# An antibody Fv against a DUF3343 protein

The target is a small DUF3343 domain-containing protein from Eubacteriales. Its site combines a helix bearing aromatic and basic side chains with neighbouring loops, one of them strongly acidic.

Target sequence: MKYIATFYTHFGAFSFHKRLERLGDKSVKLIAAPRKISVSCGTAVSFSQDFAAETMADEDTEAVYLVTDDGFTLIYHNE

Starting Fv: VH: QVQLQESGPGLVKPSETLSLTCTVSGFSLGIRNFHWVRQAPGKGLEWLGVINSDGTTMYNTPFTSRLTISVDTSKNQFSLKLSSVTAADTAVYYCARSKNSYFGHWGQGTLVTVSS VL: EIVLTQSPDFQSVTPKEKVTITCRASQSVGTGLHWYQQKPDQSPKLLIKHASTLQSGIPSRFSGSGSGTDFTLTINSLEAEDAATYYCQQFVSSEATFGQGTKLEIK

Predicted complex (target, then binder):
Amino acid sequence: MKYIATFYTHFGAFSFHKRLERLGDKSVKLIAAPRKISVSCGTAVSFSQDFAAETMADEDTEAVYLVTDDGFTLIYHNE
Amino acid sequence: QVQLQESGPGLVKPSETLSLTCTVSGFSLGIRNFHWVRQAPGKGLEWLGVINSDGTTMYNTPFTSRLTISVDTSKNQFSLKLSSVTAADTAVYYCARSKNSYFGHWGQGTLVTVSS
Amino acid sequence: EIVLTQSPDFQSVTPKEKVTITCRASQSVGTGLHWYQQKPDQSPKLLIKHASTLQSGIPSRFSGSGSGTDFTLTINSLEAEDAATYYCQQFVSSEATFGQGTKLEIK
Repeated sequence: MKYIATFYTHFGAFSFHKRLERLGDKSVKLIAAPRKISVSCGTAVSFSQDFAAETMADEDTEAVYLVTDDGFTLIYHNE
Repeated sequence: QVQLQESGPGLVKPSETLSLTCTVSGFSLGIRNFHWVRQAPGKGLEWLGVINSDGTTMYNTPFTSRLTISVDTSKNQFSLKLSSVTAADTAVYYCARSKNSYFGHWGQGTLVTVSS
Repeated sequence: EIVLTQSPDFQSVTPKEKVTITCRASQSVGTGLHWYQQKPDQSPKLLIKHASTLQSGIPSRFSGSGSGTDFTLTINSLEAEDAATYYCQQFVSSEATFGQGTKLEIK
């Protein structure tokens, strides 16, 4: 499974990346946000670990998408 | 309901370390972002840095060698240490919480004077 | 670093007049630009978030507009209690920054 998280701030992306590194996700990367996703900040994070909002998201996490063959499926949105 | 309150010594000698604590009430710290912002007398607002309650930090570039921000989630507190202070570090120090990039909650501020 | 430049630095205004304050960012911040009011000896107070969203409890005479690099705070009918210093702020980039401030005084 491949996921993309988007953020309101660069610090949000940086924090999420560090957090997933601590959780042992060796695939986690800071990336440019895909053009098809409307974002507040141009930096996003791709990762493979199953998303768990309670342990991974913070107040700067804007949205999380599941990457599919057809594009992107929204699975989490901050408010 | 969410409240932040700065505490610490109001007077610090040059070359020593300025140390402040912000106590958060109204909810637990959780995974949240907290900031230190200062304001020299008669001057504008200057952002110092941010800490996520998971311990991740980012500092304003001029302060990276002197500034440490830390969190103690068991006490609902985060702190600031600024080493090697001079008179230029005299300011009102605010703690603040951000959500979605804006600062919705501020402490009342505490004046720290650097003087011999 | 994204530099925020406000204009004017200072304005002396008459009650009930319309006041406009601008903030220009050195790089695009999208709608991630926020406005604060600070009265003497008080902490800053959030007025407008995300360029145009009025914070709960703020009078409707305050409004904000803009996106990208050019932003405006408007006070439609100035009241005496609006005498204060106003700041714009962003935290889209890795470091938060504030504008230099705009001081409003009552004539």

All structures and binding outcomes here are computational predictions, and none has been measured. Binder residues are marked heavy or light, and unmarked residues belong to the target. Numbering runs sequentially along each chain, without an antibody numbering scheme. Each mutant is compared with the parent sequence, the best design so far.

## The heavy chain at the acidic loop

The first mutant changes S to D at heavy position 98 and S to G at light position 93. These serines only graze E59 and H10, respectively. With these mutations, the predicted interaction is undisturbed. Heavy D98 sits near the like charge of D60, and light S94 loses its packing on H10, but heavy N100 and heavy S101 gain backbone hydrogen bonds to E59 and D60. The gains and losses may cancel, and neither mutation is kept.

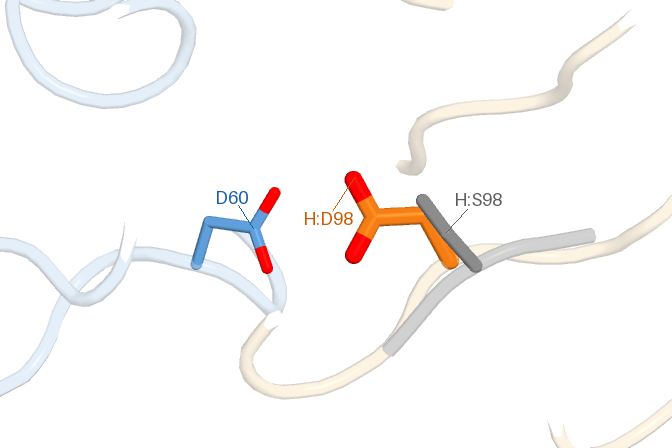
S to D at heavy position 98 is shown near D60, with the old side chain gray, the new one orange and the target blue. In every panel, a dashed line is a polar contact in that particular model; some don't hold up in repeat predictions, and the text doesn't count them.

Next come R to Q at heavy position 32 and N to K at heavy position 33, both in CDR-H1. The arginine forms a salt bridge with E59, while the asparagine lies against F11 and hydrogen-bonds to D60. With this pair, the modelled association seems to hold. Heavy Q32 has no lasting contact, but heavy K33 still touches F11 and forms a salt bridge with D60. One charge pair plausibly replaces another. The parent sequence stays.

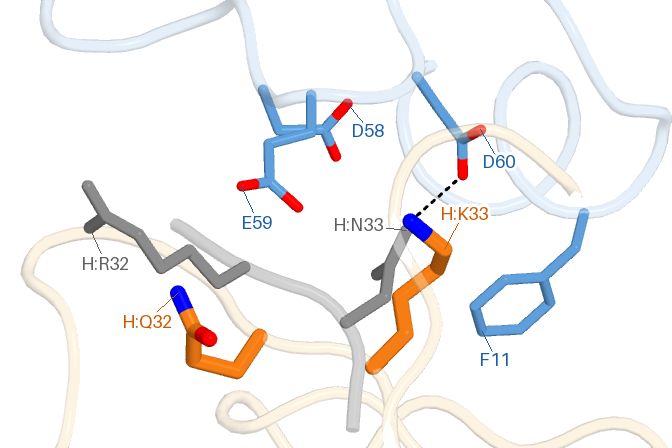
R to Q at heavy position 32 and N to K at heavy position 33 are shown with F11, D58, E59 and D60.

## The aromatic face of the helix

In CDR-H2, T to V at heavy position 56 replaces a residue that rests on F11, F14 and S15 and hydrogen-bonds to R22. This variant is predicted to leave the binder better able to bind the target, and it becomes the parent sequence.

Heavy V56 gives up the hydrogen bond and packs against F11, F14 and K18. Nearby, heavy N52 moves its hydrogen bond from D58 to S15 and heavy M58 reaches H10, while light V92 gains contact with C41. Valine has nearly the shape of threonine, with a methyl in place of the hydroxyl. It probably suits these aromatic rings because burying it does not require stripping water from a polar group.

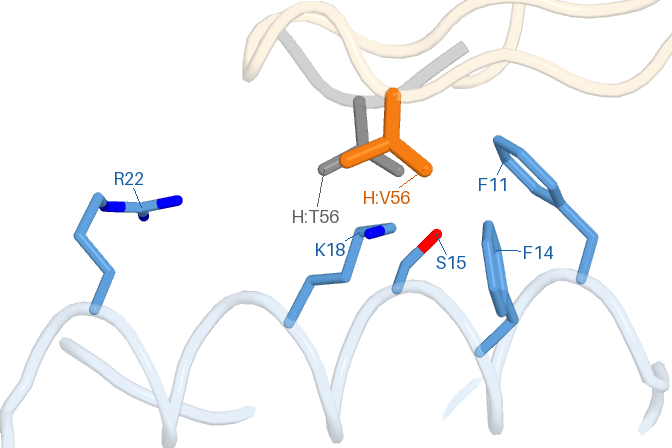
T to V at heavy position 56 is shown with F11, F14, S15, K18 and R22.

A CDR-L3 mutant combines F to L at light position 91 with S to P at light position 94. The phenylalanine touches T9 and F11, and the serine touches H10. After these mutations, the computed affinity is lower, so both are dropped. Light L91 keeps T9 but loses F11, light P94 still meets H10, and heavy I31 loses a contact with R19. Lost aromatic packing is a reasonable explanation, although proline could also constrain the loop unfavourably.

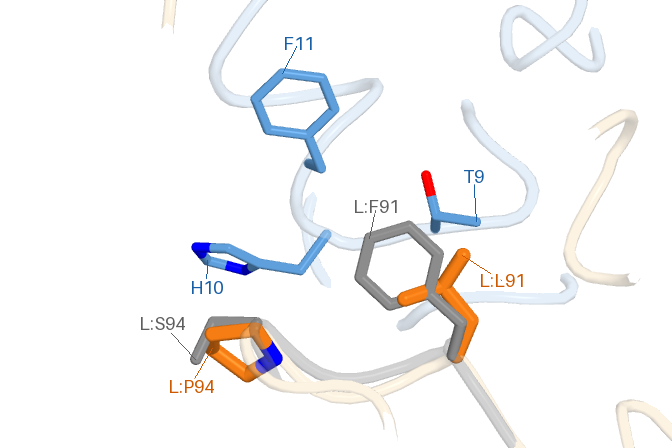
F to L at light position 91 and S to P at light position 94 are shown with T9, H10 and F11.

## The charged borders

In CDR-H3, K to Y at heavy position 99 replaces a lysine that leans on E59. The predicted affinity conferred by tyrosine about equals that of the parent sequence, which is retained. The ring lies against E59 too, suggesting that a positive charge matters little here.

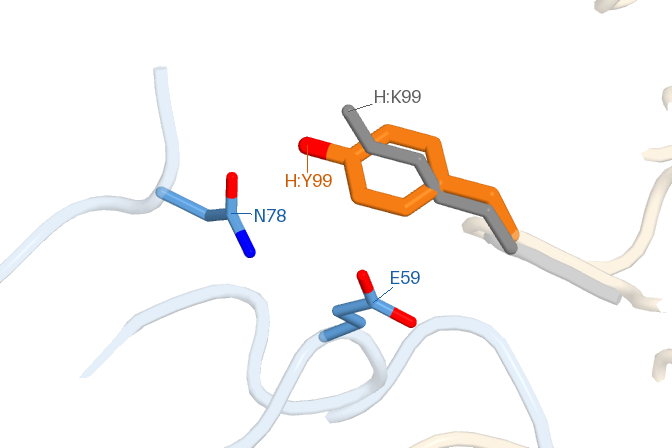
K to Y at heavy position 99 is shown with E59 and N78.

Another mutant changes the same lysine beside E59, K to I at heavy position 99. The binder now carries a branched side chain there, and its expected affinity holds steady. Heavy I99 makes no stable target contact, and heavy I31 slips off R19, so both contacts appear dispensable. The lysine remains.

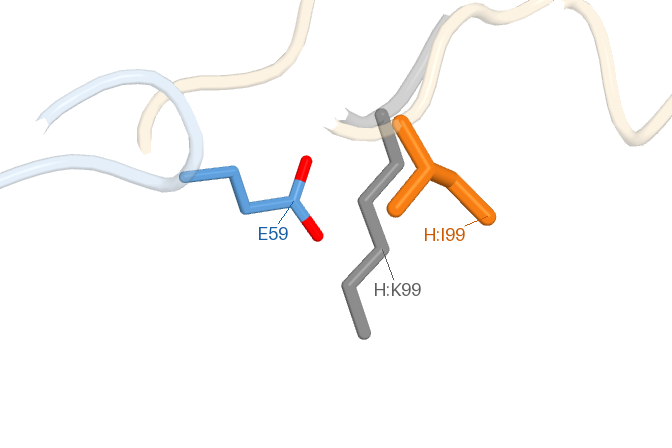
K to I at heavy position 99 is shown with E59.

At the basic end of the helix, D to H at heavy position 54 replaces a residue that forms salt bridges with both R19 and R22. Due to this mutation, the modelled interaction is undermined. Heavy H54 rests against R19 but forms neither bridge. Heavy I31 also loses R19, while heavy V56 gains S15. A mostly neutral histidine probably cannot replace a carboxylate beside two arginines, and the aspartate stays.

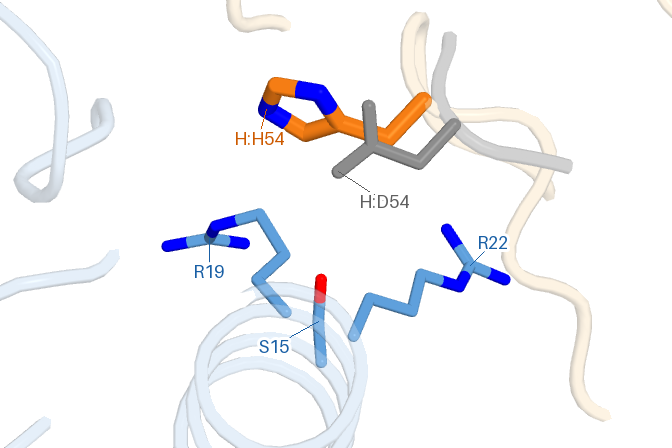
D to H at heavy position 54 is shown with S15, R19 and R22.

## Around H10, F11 and C41

The next mutant pairs V to F at heavy position 50 with V to I at light position 92. Heavy V50 sits against F11, while light V92 touches C41 and shares a backbone-to-backbone hydrogen bond with H10. With these mutations, the predicted association seems to deteriorate sharply, and both are discarded. The binder cannot be placed reliably on the target, so there are no new contacts to interpret. A phenylalanine might crowd F11, but neither mutation is tested alone.

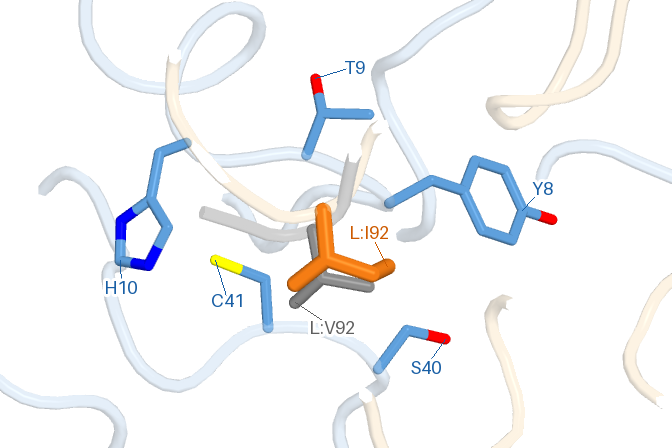
V to I at light position 92 is shown with Y8, T9, H10, S40 and C41.

V to L at light position 92 comes with S to G at light position 93. The valine contacts H10 and C41, and the serine just brushes H10. This variant is expected to leave the binder about as able to bind the target, and it is not carried forward. Light L92 preserves both contacts, and light G93 only skims H10 and F11. A hydrogen bond between backbones can survive a side-chain swap as long as the loop stays in place.

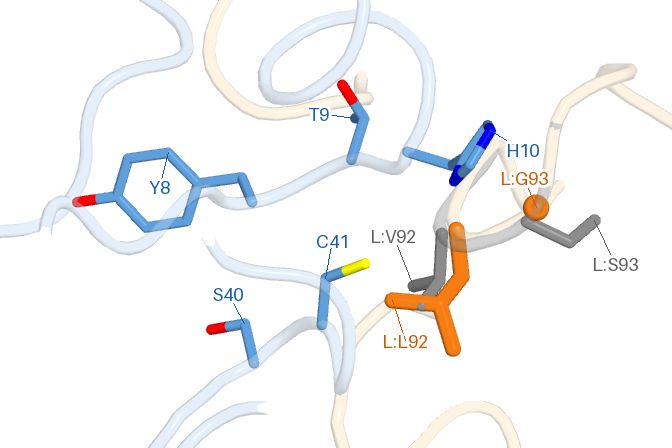
V to L at light position 92 and S to G at light position 93 are shown with Y8, T9, H10, S40 and C41.

V to L at light position 92 is then paired with N to K at heavy position 100, where the asparagine lies against Y8. After these mutations, the predicted affinity is higher, and both enter the parent sequence. Light L92 again keeps the valine's contacts with H10 and C41. Heavy K100 stays on Y8 and adds a backbone hydrogen bond to D60. That bond, or extra positive charge near the acidic loop, may help. The earlier neutral result with leucine points toward the lysine, though no mutant isolates it.

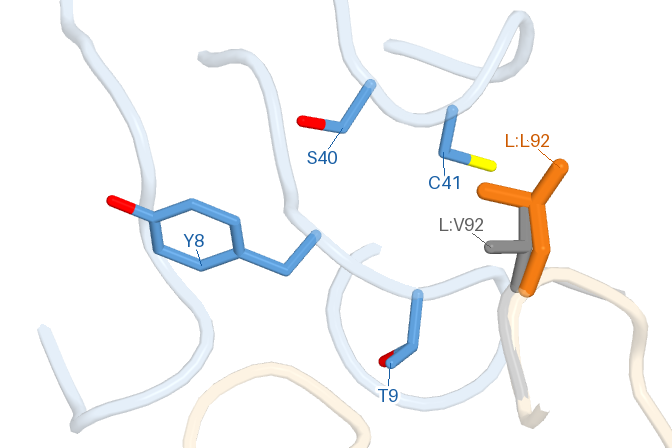
V to L at light position 92 is shown with Y8, T9, S40 and C41.

## The arginine pair and the acidic loop

Another mutant makes D to E at heavy position 54 and S to G at heavy position 101. The aspartate bridges R19 and R22, while the serine has only glancing contact with Y8, T9 and D60. The computed affinity conferred by this pair exceeds that of the parent sequence, so both are kept.

Heavy E54 retains both salt bridges and adds packing against R19, and heavy G101 remains marginally in touch with T9 and D60. Glutamate's extra methylene may let it meet the arginines more comfortably, while glycine may relax CDR-H3. Their contributions cannot be separated.

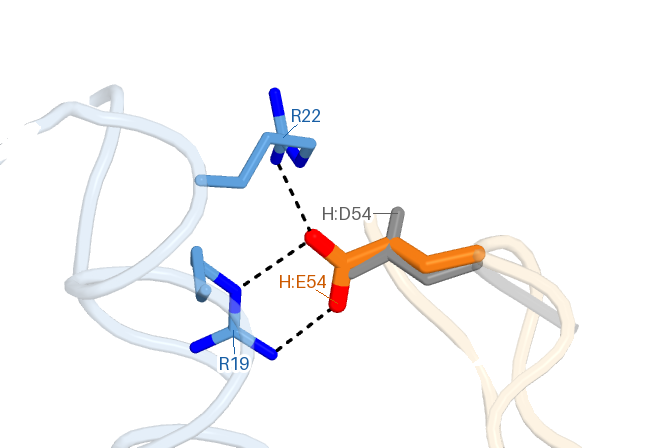
D to E at heavy position 54 is shown with R19 and R22.

R to K at heavy position 32 alters an arginine that, in this parent sequence, touches E59 without a salt bridge. The modification keeps the charge, and the modelled affinity holds steady. Heavy K32 trades the packing for a salt bridge with E59, perhaps worth little because water competes for both charges. The arginine is retained.

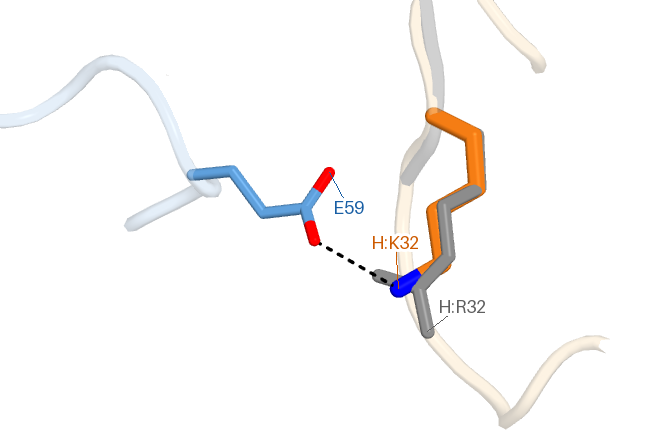
R to K at heavy position 32 is shown with E59.

N to K at heavy position 33 now accompanies L to V at light position 92. The asparagine contacts F11 and D60, and the leucine contacts H10 and C41. The predicted interaction is undisturbed by these mutations, and neither is adopted. Heavy K33 packs against F11 and D60 and forms salt bridges with E59 and D60, while light V92 keeps the leucine's contacts. The cost of partly burying a lysine may offset its new bridges.

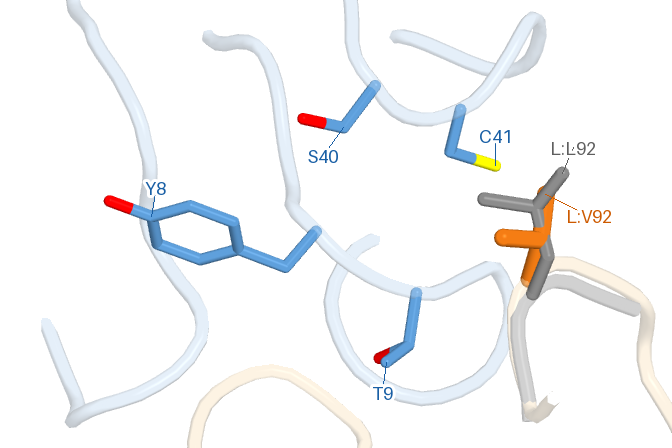
L to V at light position 92 is shown with Y8, T9, S40 and C41.

## Side chains beside H10

M to V at heavy position 58 shortens a side chain spanning H10, F11 and F14. With valine, the computed association seems to hold. Heavy V58 loses H10 but keeps both phenylalanines, which are probably the more important partners. The methionine stays.

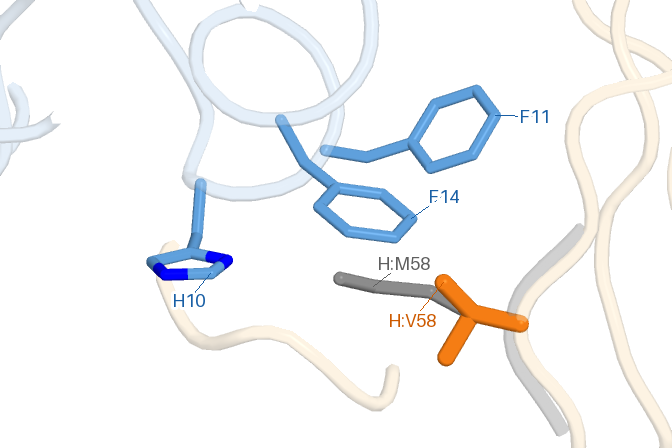
M to V at heavy position 58 is shown with H10, F11 and F14.

S to T at light position 94 adds a methyl group to a residue resting on H10. This variant is predicted to leave the binder about as able to bind the target, and it is not kept. Light T94 makes the same contact, so the methyl appears to add little.

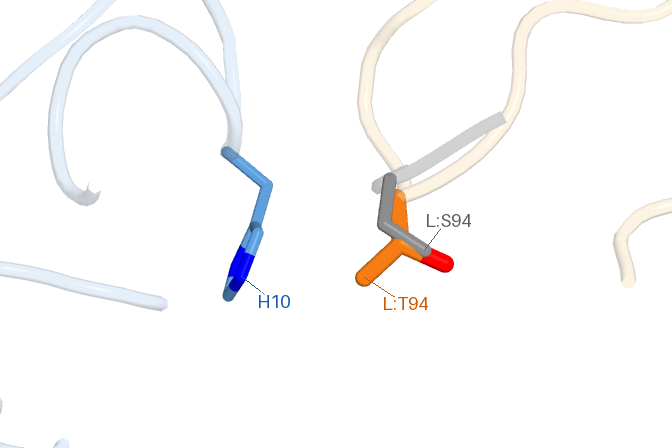
S to T at light position 94 is shown with H10.

## The whole interface

The best design carries T to V at heavy position 56, N to K at heavy position 100, D to E at heavy position 54, S to G at heavy position 101 and V to L at light position 92. It is predicted to bind far better than the starting Fv, and its interface is modelled with confidence.

Final Fv: VH: QVQLQESGPGLVKPSETLSLTCTVSGFSLGIRNFHWVRQAPGKGLEWLGVINSEGVTMYNTPFTSRLTISVDTSKNQFSLKLSSVTAADTAVYYCARSKKGYFGHWGQGTLVTVSS VL: EIVLTQSPDFQSVTPKEKVTITCRASQSVGTGLHWYQQKPDQSPKLLIKHASTLQSGIPSRFSGSGSGTDFTLTINSLEAEDAATYYCQQFLSSEATFGQGTKLEIK

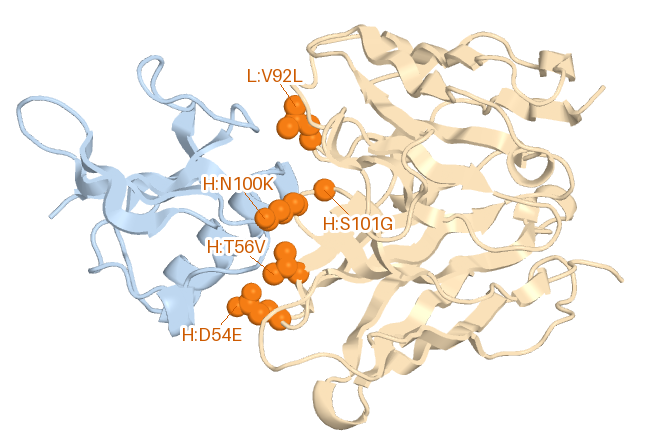
The final complex is shown with the target pale blue, the binder pale orange and the side chains that differ from the start as orange spheres.

The predictions favor a nonpolar surface around F11 and F14, built from heavy V56, heavy V50, light F91 and either methionine or valine at heavy position 58. They favor an acid at heavy position 54 facing R19 and R22, with glutamate doing best in the company of heavy G101. At the acidic loop, the favored design has heavy R97 paired with E59, and heavy N33 and heavy K100 hydrogen-bonded to D60. Light position 92 accepts valine or leucine, keeping its backbone bond to H10.

Heavy positions 32 and 99 appear tolerant, and extra salt bridges to the acidic loop bring no clear predicted gain. The changes to avoid, by these predictions, are removing the acid at heavy position 54, combining light L91 with light P94, and above all combining heavy F50 with light I92.